The surface that the binder covers on 50S ribosomal protein L7ae, from a candidate division KSB1 bacterium, is mostly helical. It is formed largely by a helix near the start of the chain and another near the end. The binder is a nanobody, with three variable loops (CDR1, CDR2 and CDR3) on a supporting framework. All structures and binding effects described here are computed predictions, and none has been measured.

Target sequence: MLPENILPLLGLARRAGKIVIGHDAVRRVVREHGREILLIFAEDVAAAARRRVLYGATDVRQLTAATKQEWGNYWGRPEVGVFAVTDKNFAQGIFDKAGTAQDG

Starting nanobody: QVQLQESGGGLVQAGGSLRLSCAASGTIYDDSLMGWYRQAPGKEREFVATILISGGTFYADSVKGRFTISRDNAKNTVYLQMNSLKPEDTAVYYCAVEYYRGGLHEYWGQGTQVTVSS

In silico complex, binder last:
């Protein structure tokens, strides 16, 4: 199920050009921007795929929510196993809002 | 179910300042985003600034350091202080409210013109 409390801020981040989608693109961003990003993994992403995205990374903030198909529908693709929020302020705001999920 | 009224637009010389206001009425949830977008002629509407009720603020890169968004929670009113204005800031500025309740909801004002002359 999509994490409803963060969806408006995710949409804003997309409109601001701060979303990167897909394993290969996210791997590049993790290497380049480590501490300034937030990764969001689908619940059903393979453990090996998660490890490949995180290889060599330290202190990368991450969330796990929803299925690849649900994120795919949201982003307009068949499936999305991982995407990144590439702006420090957006990443912090989304991460903080996810920590208050029971409020909504 | 949300109605938005912008004000404060106008003509100003480059380097000048303007303050936009957006008054919201109707149902405004605590988790709503309120903010500003702009659209110049022949261009797509672009994000400018947004504020959370908790006080968190977000800015487009092109306006960081020059624009400040703020909110009066008692009045459900959002302000955009625009300093050091440039001709490229010329656009219609739209107030927007966004929230999620069984789906994504977006409400837009009618827009207020900001024109920055050299």
């Amino acid at each position: 199920m999509l994490p409803e409390n963060i969806l408006p801020l995710l949409g804003l981040a997309r409109r601001a050009g701060k979303i990167v989608i897909g394993h290969d693109a996210v791997r590049r961003v993790v290497r380049e921007h480590g501490r300034e990003i937030l990764l969001i993994f689908a619940e059903d992403v393979a453990a090996a795929a998660r490890r490949r995205v995180l290889y060599g990374a330290t202190d990368v903030r991450q969330l796990t929510a929803a299925t690849k198909q649900e994120w795919g529908n949201y982003w307009g693709r068949p499936e999305v196993g991982v995407f990144a929020v590439t702006d420090k302020n957006f990443a912090q705001g989304i991460f903080d809002k996810a920590g208050t999920a029971q409020d909504g | 179910q949300v109605q938005l009224q912008e004000s404060g637009g106008g003509l100003v010389q480059a380097g000048g300042s303007l303050r936009l206001s957006c008054a919201a009425s109707g149902t405004i949830y605590d988790d709503s985003l309120m903010g500003w977008y702009r659209q110049a002629p022949g261009k797509e509407r672009e994000f400018v600034a947004t504020i959370l009720i908790s006080g968190g603020t977000f800015y487009a890169d092109s306006v960081k350091g020059r624009f400040t968004i703020s909110r009066d929670n008692a009045k459900n009113t959002v302000y955009l202080q625009m300093n050091s204005l440039k001709p490229e800031d010329t656009a219609v500025y739209y107030c927007a409210v966004e929230y999620y309740r069984g789906g994504l909801h977006e409400y837009w004002g009618q827009g207020t013109q900001v024109t920055v002359s050299s």

Residues are numbered sequentially along each chain, not by an antibody scheme. Mutations are always in the nanobody. Each variant is made from, and compared with, the current lead, which is the best design so far and at first the starting nanobody.

Variant 1 combines D31Y in CDR1 with Y100R in CDR3. D31 only grazes target K97, while Y100 rests against target E4, L7 and P8. Can this pair be ordered without worrying about losing binding?

Result: No, predicted binding drops sharply, and the starting design remains the lead. The variant cannot be placed reliably on the target, so its contacts are unknown. Losing the ring that covers target L7 and P8 may contribute, but this pair cannot separate the two mutations.

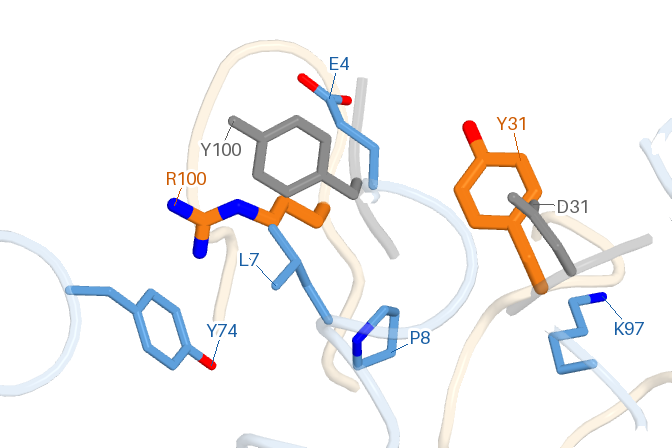
Y100R and D31Y near target E4, L7, P8, Y74 and K97, with old side chains in gray, new ones in orange and target residues in blue. In every panel, a dashed line is a polar contact in that particular model; the text goes by what most predictions agree on, which may be fewer bonds.

Variant 2 carries L33I in CDR1 and E98Y in CDR3. L33 sits against target P8, L9 and L12, and E98 forms a salt bridge with target R15. After these mutations, does predicted binding go down?

Result: Yes, it goes down a long way, and both are discarded. No dependable model of the complex emerges. Tyrosine cannot supply the charge that pairs with target R15, and isoleucine branches closer to the backbone than leucine, so either change could be responsible.

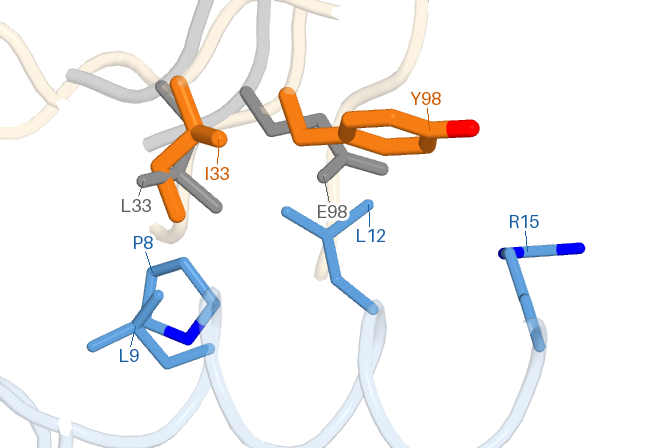
L33I and E98Y beside target P8, L9, L12 and R15.

Variant 3 is G56R in CDR2, where the glycine has no lasting contact with the target. Does G56R strengthen or weaken the modelled complex?

Result: It strengthens it, and this variant becomes the current lead. R56 lies against target G93 and forms a salt bridge with target D96. Nearby, the backbone of binder T57 gains a hydrogen bond to target N89, and binder F58 reaches target L12. The long, positive side chain probably helps by extending the interface along the target's later helix.

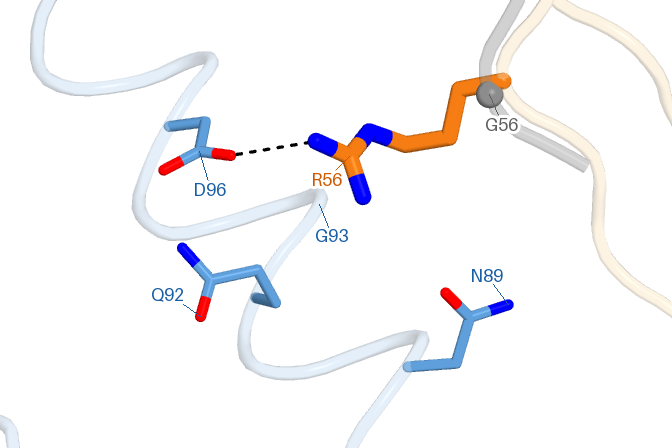
G56R with target N89, Q92, G93 and D96.

Variant 4 pairs L33F with T57S in CDR2. In the current lead, L33 touches target P8 and L9, and T57 bonds through its backbone to target N89. Might this variant be expected to bind more poorly?

Result: Yes, much poorer binding is expected, and the lead is unchanged. The variant's position on the target is uncertain. Serine retains the backbone that makes the hydrogen bond, so the bulkier phenylalanine is the likelier cause, though this pair cannot establish that.

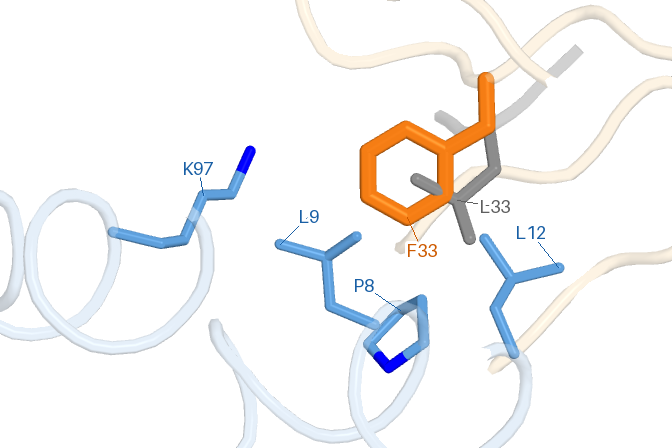
L33F among target P8, L9, L12 and K97.

Variant 5 brings together D31N and, in CDR2, T50M. D31 is just within reach of target K97, and T50 touches target L12. Can these mutations be made without putting predicted binding at risk?

Result: Yes, binding is predicted to improve, and both join G56R in the current lead. N31 still only brushes target K97, and M50 still touches target L12. Elsewhere, the backbone of binder G102 gains a hydrogen bond to target E4, while binder K64 loses its salt bridge with target D87. Flexible, nonpolar methionine may fit the leucine better than threonine does, but neither mutation is tested alone.

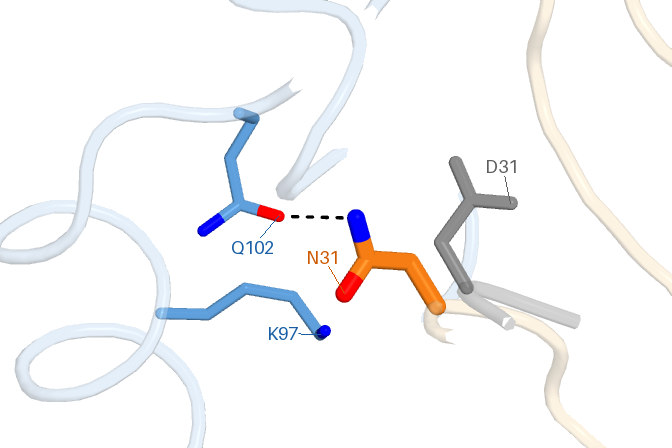
D31N near target K97 and Q102.

Variant 6 is Y100W, which enlarges the aromatic ring lying on target E4, L7 and P8. Does predicted binding fall after this mutation?

Result: No, it stays about level, and the lead keeps Y100. Tryptophan preserves those contacts, adds a hydrogen bond to target E4 and reaches target Y74, while binder F47 gains contact with target F90. The site seems to have room for a larger ring, although the extra contacts bring no clear benefit.

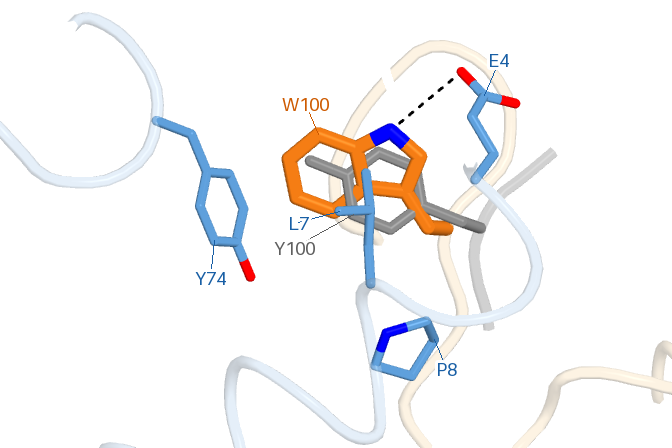
Y100W against target E4, L7, P8 and Y74.

Variant 7 is F58N in CDR2. F58 nestles among target L9, L12, N89 and F90, spanning both helices. Is F58N predicted to strengthen or weaken the complex?

Result: It weakens it greatly in the prediction and is set aside. No trustworthy binding arrangement is found. A small, polar amide probably cannot replace a ring that covers such a hydrophobic patch.

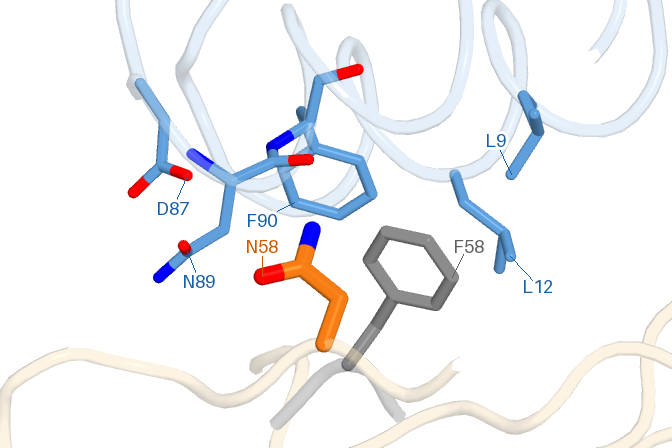
F58N with target L9, L12, D87, N89 and F90.

Variant 8 is L33F alone. The leucine it replaces contacts target P8, L9 and L12. Should poorer binding be expected?

Result: Yes, far poorer binding is expected, so L33 stays. Again the nanobody has no well-defined placement. L33F is enough to do this without T57S, which suggests that the space against the target's early helix is too tight for a rigid aromatic ring.

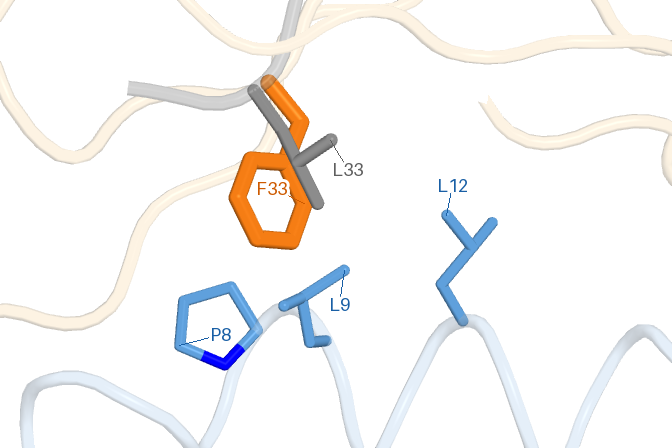
L33F facing target P8, L9 and L12.

Variant 9 is Y100R alone, replacing the ring over target E4, L7 and P8 with a positive side chain. Can it be ordered with no loss of predicted binding?

Result: No, binding likely drops, and the current lead stands. R100 forms a salt bridge with target E4 and still touches target L7 and P8. An exposed charge pair apparently does not make up for the broad, flat surface of tyrosine.

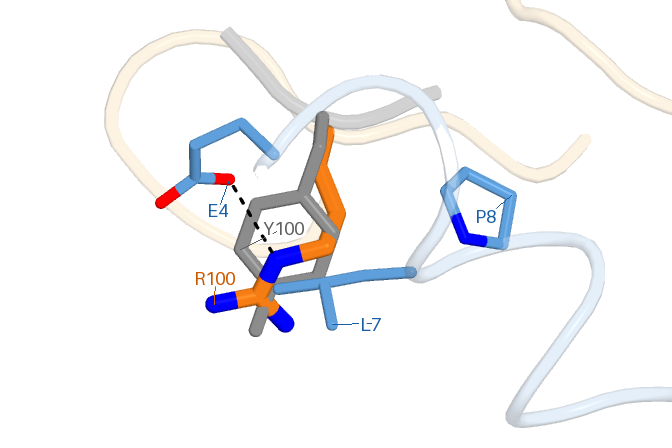
Y100R beside target E4, L7 and P8.

Variant 10 changes CDR3 with E98D and G103R. E98 pairs with target R15, and G103 makes only marginal contact with target E4. Does modelled binding go down?

Result: Yes, it falls steeply, and neither mutation is kept. The complex cannot be modelled with confidence. Aspartate retains the negative charge but may be too short to reach target R15 well. Alternatively, arginine may disturb a loop shape that glycine allows.

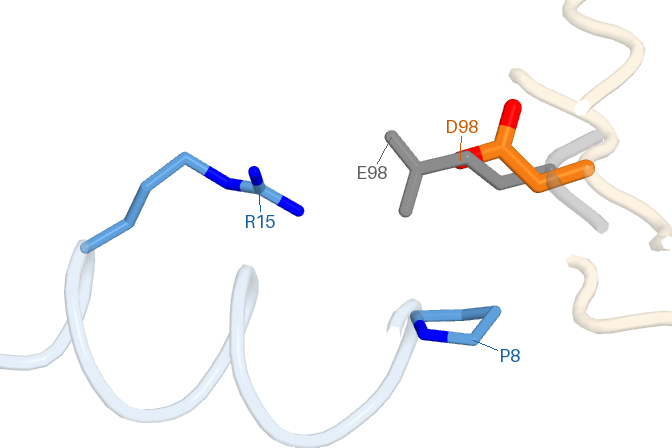
E98D near target P8 and R15, with the variant laid onto the earlier design's pose.

Variant 11 combines F58L and E98W. F58 covers target L9, L12, N89 and F90, and E98 is the salt-bridge partner of target R15. Does the pair strengthen or weaken the predicted complex?

Result: It weakens it severely, leaving the lead as it is. There is no reliable structure to inspect. Leucine offers less surface than phenylalanine, and tryptophan replaces a charge with bulk, so both are plausible causes.

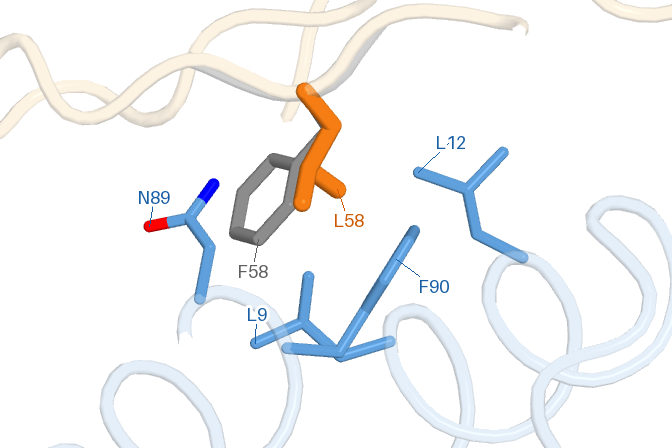
F58L with target L9, L12, N89 and F90, with the variant superimposed on the earlier design's pose.

Variant 12 carries R56V and F58V. In the current lead, R56 hydrogen-bonds to target N89, lies along target Q92 and G93, and pairs with target D96. F58 sits on target L9, L12, N89 and F90. Might this variant be expected to bind less well?

Result: Yes, much weaker binding is expected, and it is dropped. V56 has no persistent contact, V58 keeps only target L12 and F90, and the nanobody shifts. Binder T57, D61 and Y100 lose their links to target N89, K18 and E4, respectively. New contacts from binder Y100 to target Y74 and from binder E106 to target R15 do not compensate. The valines are probably too short to hold CDR2 in place.

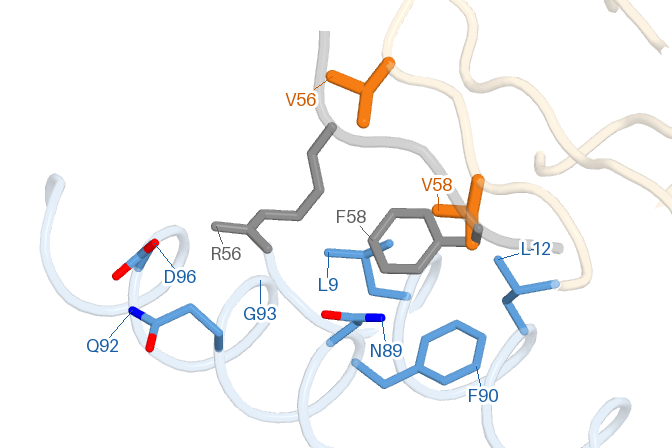
F58V and R56V with target L9, L12, N89, F90, Q92, G93 and D96.

Variant 13 is R56L, which puts a nonpolar side chain where arginine engages target N89, Q92, G93 and D96. Can it be made without worrying about predicted binding?

Result: No, binding likely declines, so R56 stays. L56 touches only target N89. Binder K64 regains its salt bridge with target D87, but binder G102 loses its bond to target E4. Leucine seems to lack the reach and polarity that suit this stretch of helix.

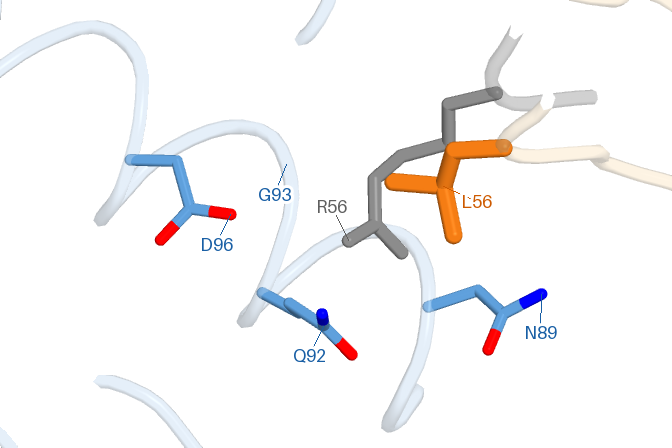
R56L alongside target N89, Q92, G93 and D96.

Variant 14 pairs R56K with G102H in CDR3. R56 spans target N89, Q92, G93 and D96, and the G102 backbone bonds to target E4. Is predicted binding lower after these mutations?

Result: No, it stays roughly level, and the lead does not change. K56 keeps the hydrogen bond to target N89 and the contact with target G93, but not the interactions with target Q92 and D96. H102 preserves the backbone bond. Unless the mutations offset each other, a long, positive hydrogen-bond donor at position 56 may matter more than the salt bridge itself.

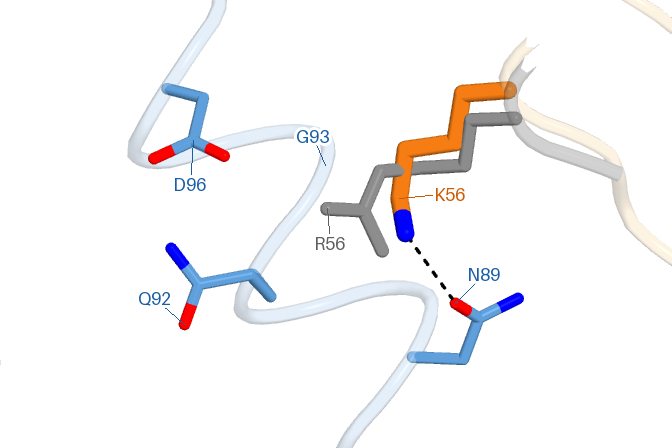
R56K next to target N89, Q92, G93 and D96.

Variant 15 is Y100H, which places a smaller ring where tyrosine meets target E4, L7 and P8. Does it strengthen or weaken the computed complex?

Result: It weakens it by a wide margin and is not carried forward. H100 touches the same residues and even hydrogen-bonds to target E4, so the contacts do not explain the size of the loss. A smaller, more polar ring may cover target L7 and P8 less effectively.

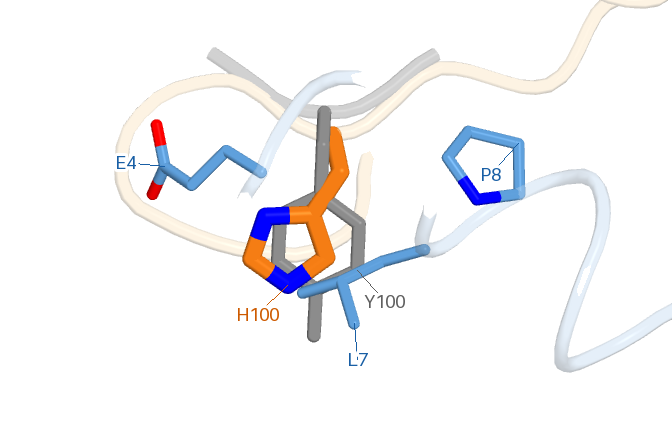
Y100H over target E4, L7 and P8.

Variant 16 combines F58Y and Y100L. F58 contacts target L9, L12, N89 and F90, while Y100 contacts target E4, L7 and P8. Would this variant be expected to bind more poorly?

Result: Yes, it is expected to bind far more poorly, and the current lead holds. Its placement on the target is unresolved. The added hydroxyl at position 58 may be hard to bury, and leucine removes the ring at position 100, but their shares of the loss are unknown.

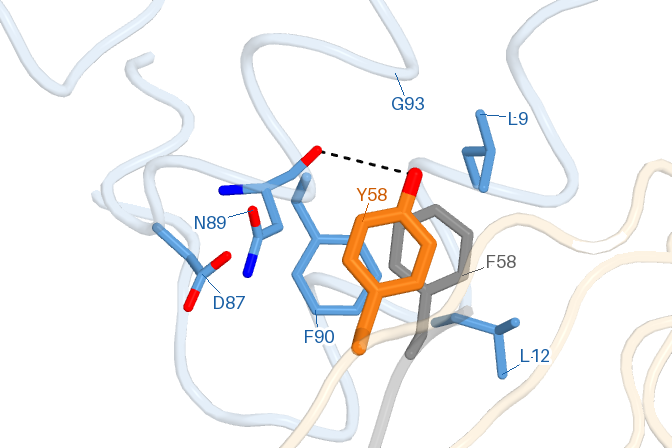
F58Y amid target L9, L12, D87, N89, F90 and G93.

Variant 17 carries L52M in CDR2 and R101I in CDR3. L52 leans on target L9, and R101 only skims target E4. Can this pair be ordered without giving up predicted binding?

Result: No, binding likely drops, and neither is adopted. M52 keeps target L9 and also reaches target K97, while I101 remains at the fringe of target E4. These contacts do not account for the decline. Removing a positive charge near that glutamate is one possible cause.

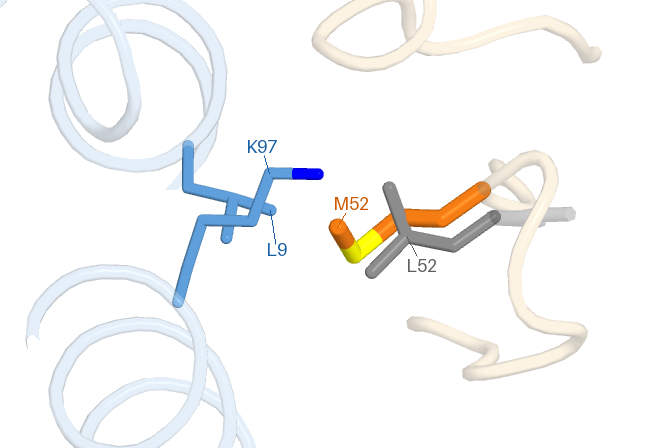
L52M near target L9 and K97.

Variant 18 combines Y100W with L104H, both in CDR3. Y100 rests on target E4, L7 and P8, and L104 has no consistent target contact in the current lead. Does predicted binding go down?

Result: No, it goes up instead, and this variant becomes the current lead. W100 keeps the tyrosine's contacts and adds target Y74, and the backbone of binder G103 gains a hydrogen bond to target E4. H104 has no lasting contact either. Because Y100W alone is about neutral, the gain appears to need L104H, by itself or together with the tryptophan, perhaps through an effect on loop shape.

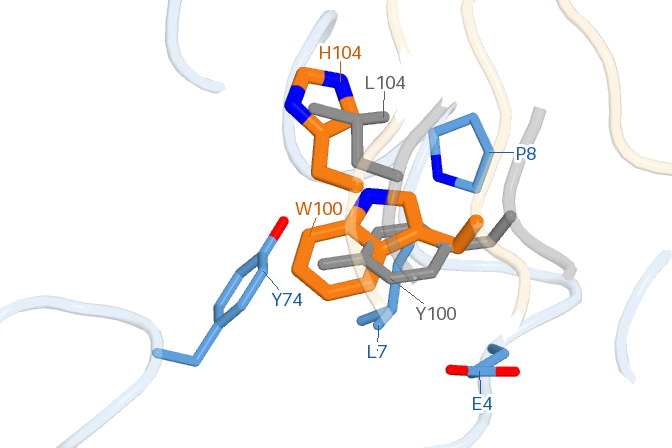
Y100W and L104H with target E4, L7, P8 and Y74.

Variant 19 pairs S54D in CDR2 with G103K. S54 makes no regular contact with the target, and the G103 backbone bonds to target E4. Do these mutations strengthen or weaken the modelled complex?

Result: They do neither to any clear degree, and the lead is retained. Neither new residue holds a contact, so the bond from position 103 is lost. Binder R56 loses its hydrogen bond to target N89 and its contact with target Q92, but lies closer against target D96. Binder W100 gains a hydrogen bond to target E4, and binder F47 meets target F90. These small exchanges may cancel out.

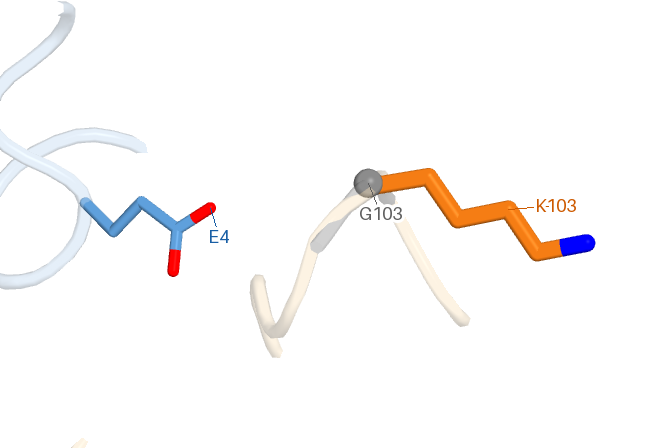
G103K near target E4.

The best design overall is variant 18, which carries D31N, T50M, G56R, Y100W and L104H. It is predicted to bind far better than the starting nanobody, and its modelled interface is moderately confident.

Final nanobody: QVQLQESGGGLVQAGGSLRLSCAASGTIYDNSLMGWYRQAPGKEREFVAMILISGRTFYADSVKGRFTISRDNAKNTVYLQMNSLKPEDTAVYYCAVEYWRGGHHEYWGQGTQVTVSS

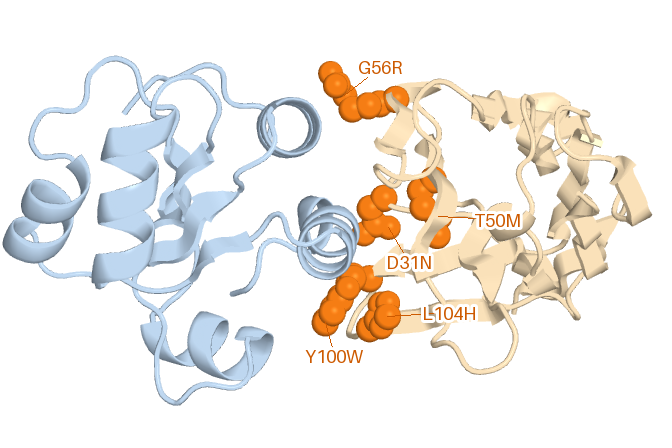
The whole final complex, with the target in pale blue, the binder in pale orange and the side chains that differ from the start as orange spheres.

The predictions favor a binder that closely covers the hydrophobic patch formed by target P8, L9, L12 and F90. Binder L33 and F58 appear central, supported by F47, M50 and L52. Leucine is favored over phenylalanine at position 33, and phenylalanine over asparagine at position 58. The other replacements tried at these positions also fare badly, though only in pairs. Over target E4, L7 and P8, binder position 100 favors a large aromatic ring, either tyrosine or tryptophan.

Around that patch, the predictions favor a long, positive side chain at binder position 56, reaching along target N89 to D96. Arginine serves well and lysine appears tolerated. Glutamate at binder position 98 seems worth keeping for target R15, although it is never changed alone. Binder Y37 also bonds to target R15, binder D61 pairs with target K18, and the CDR3 backbone bonds to target E4. The changes to avoid are aromatic bulk at position 33, a small or polar residue at 58, a short or nonpolar one at 56, and histidine or arginine at 100, even when they offer a new hydrogen bond or salt bridge.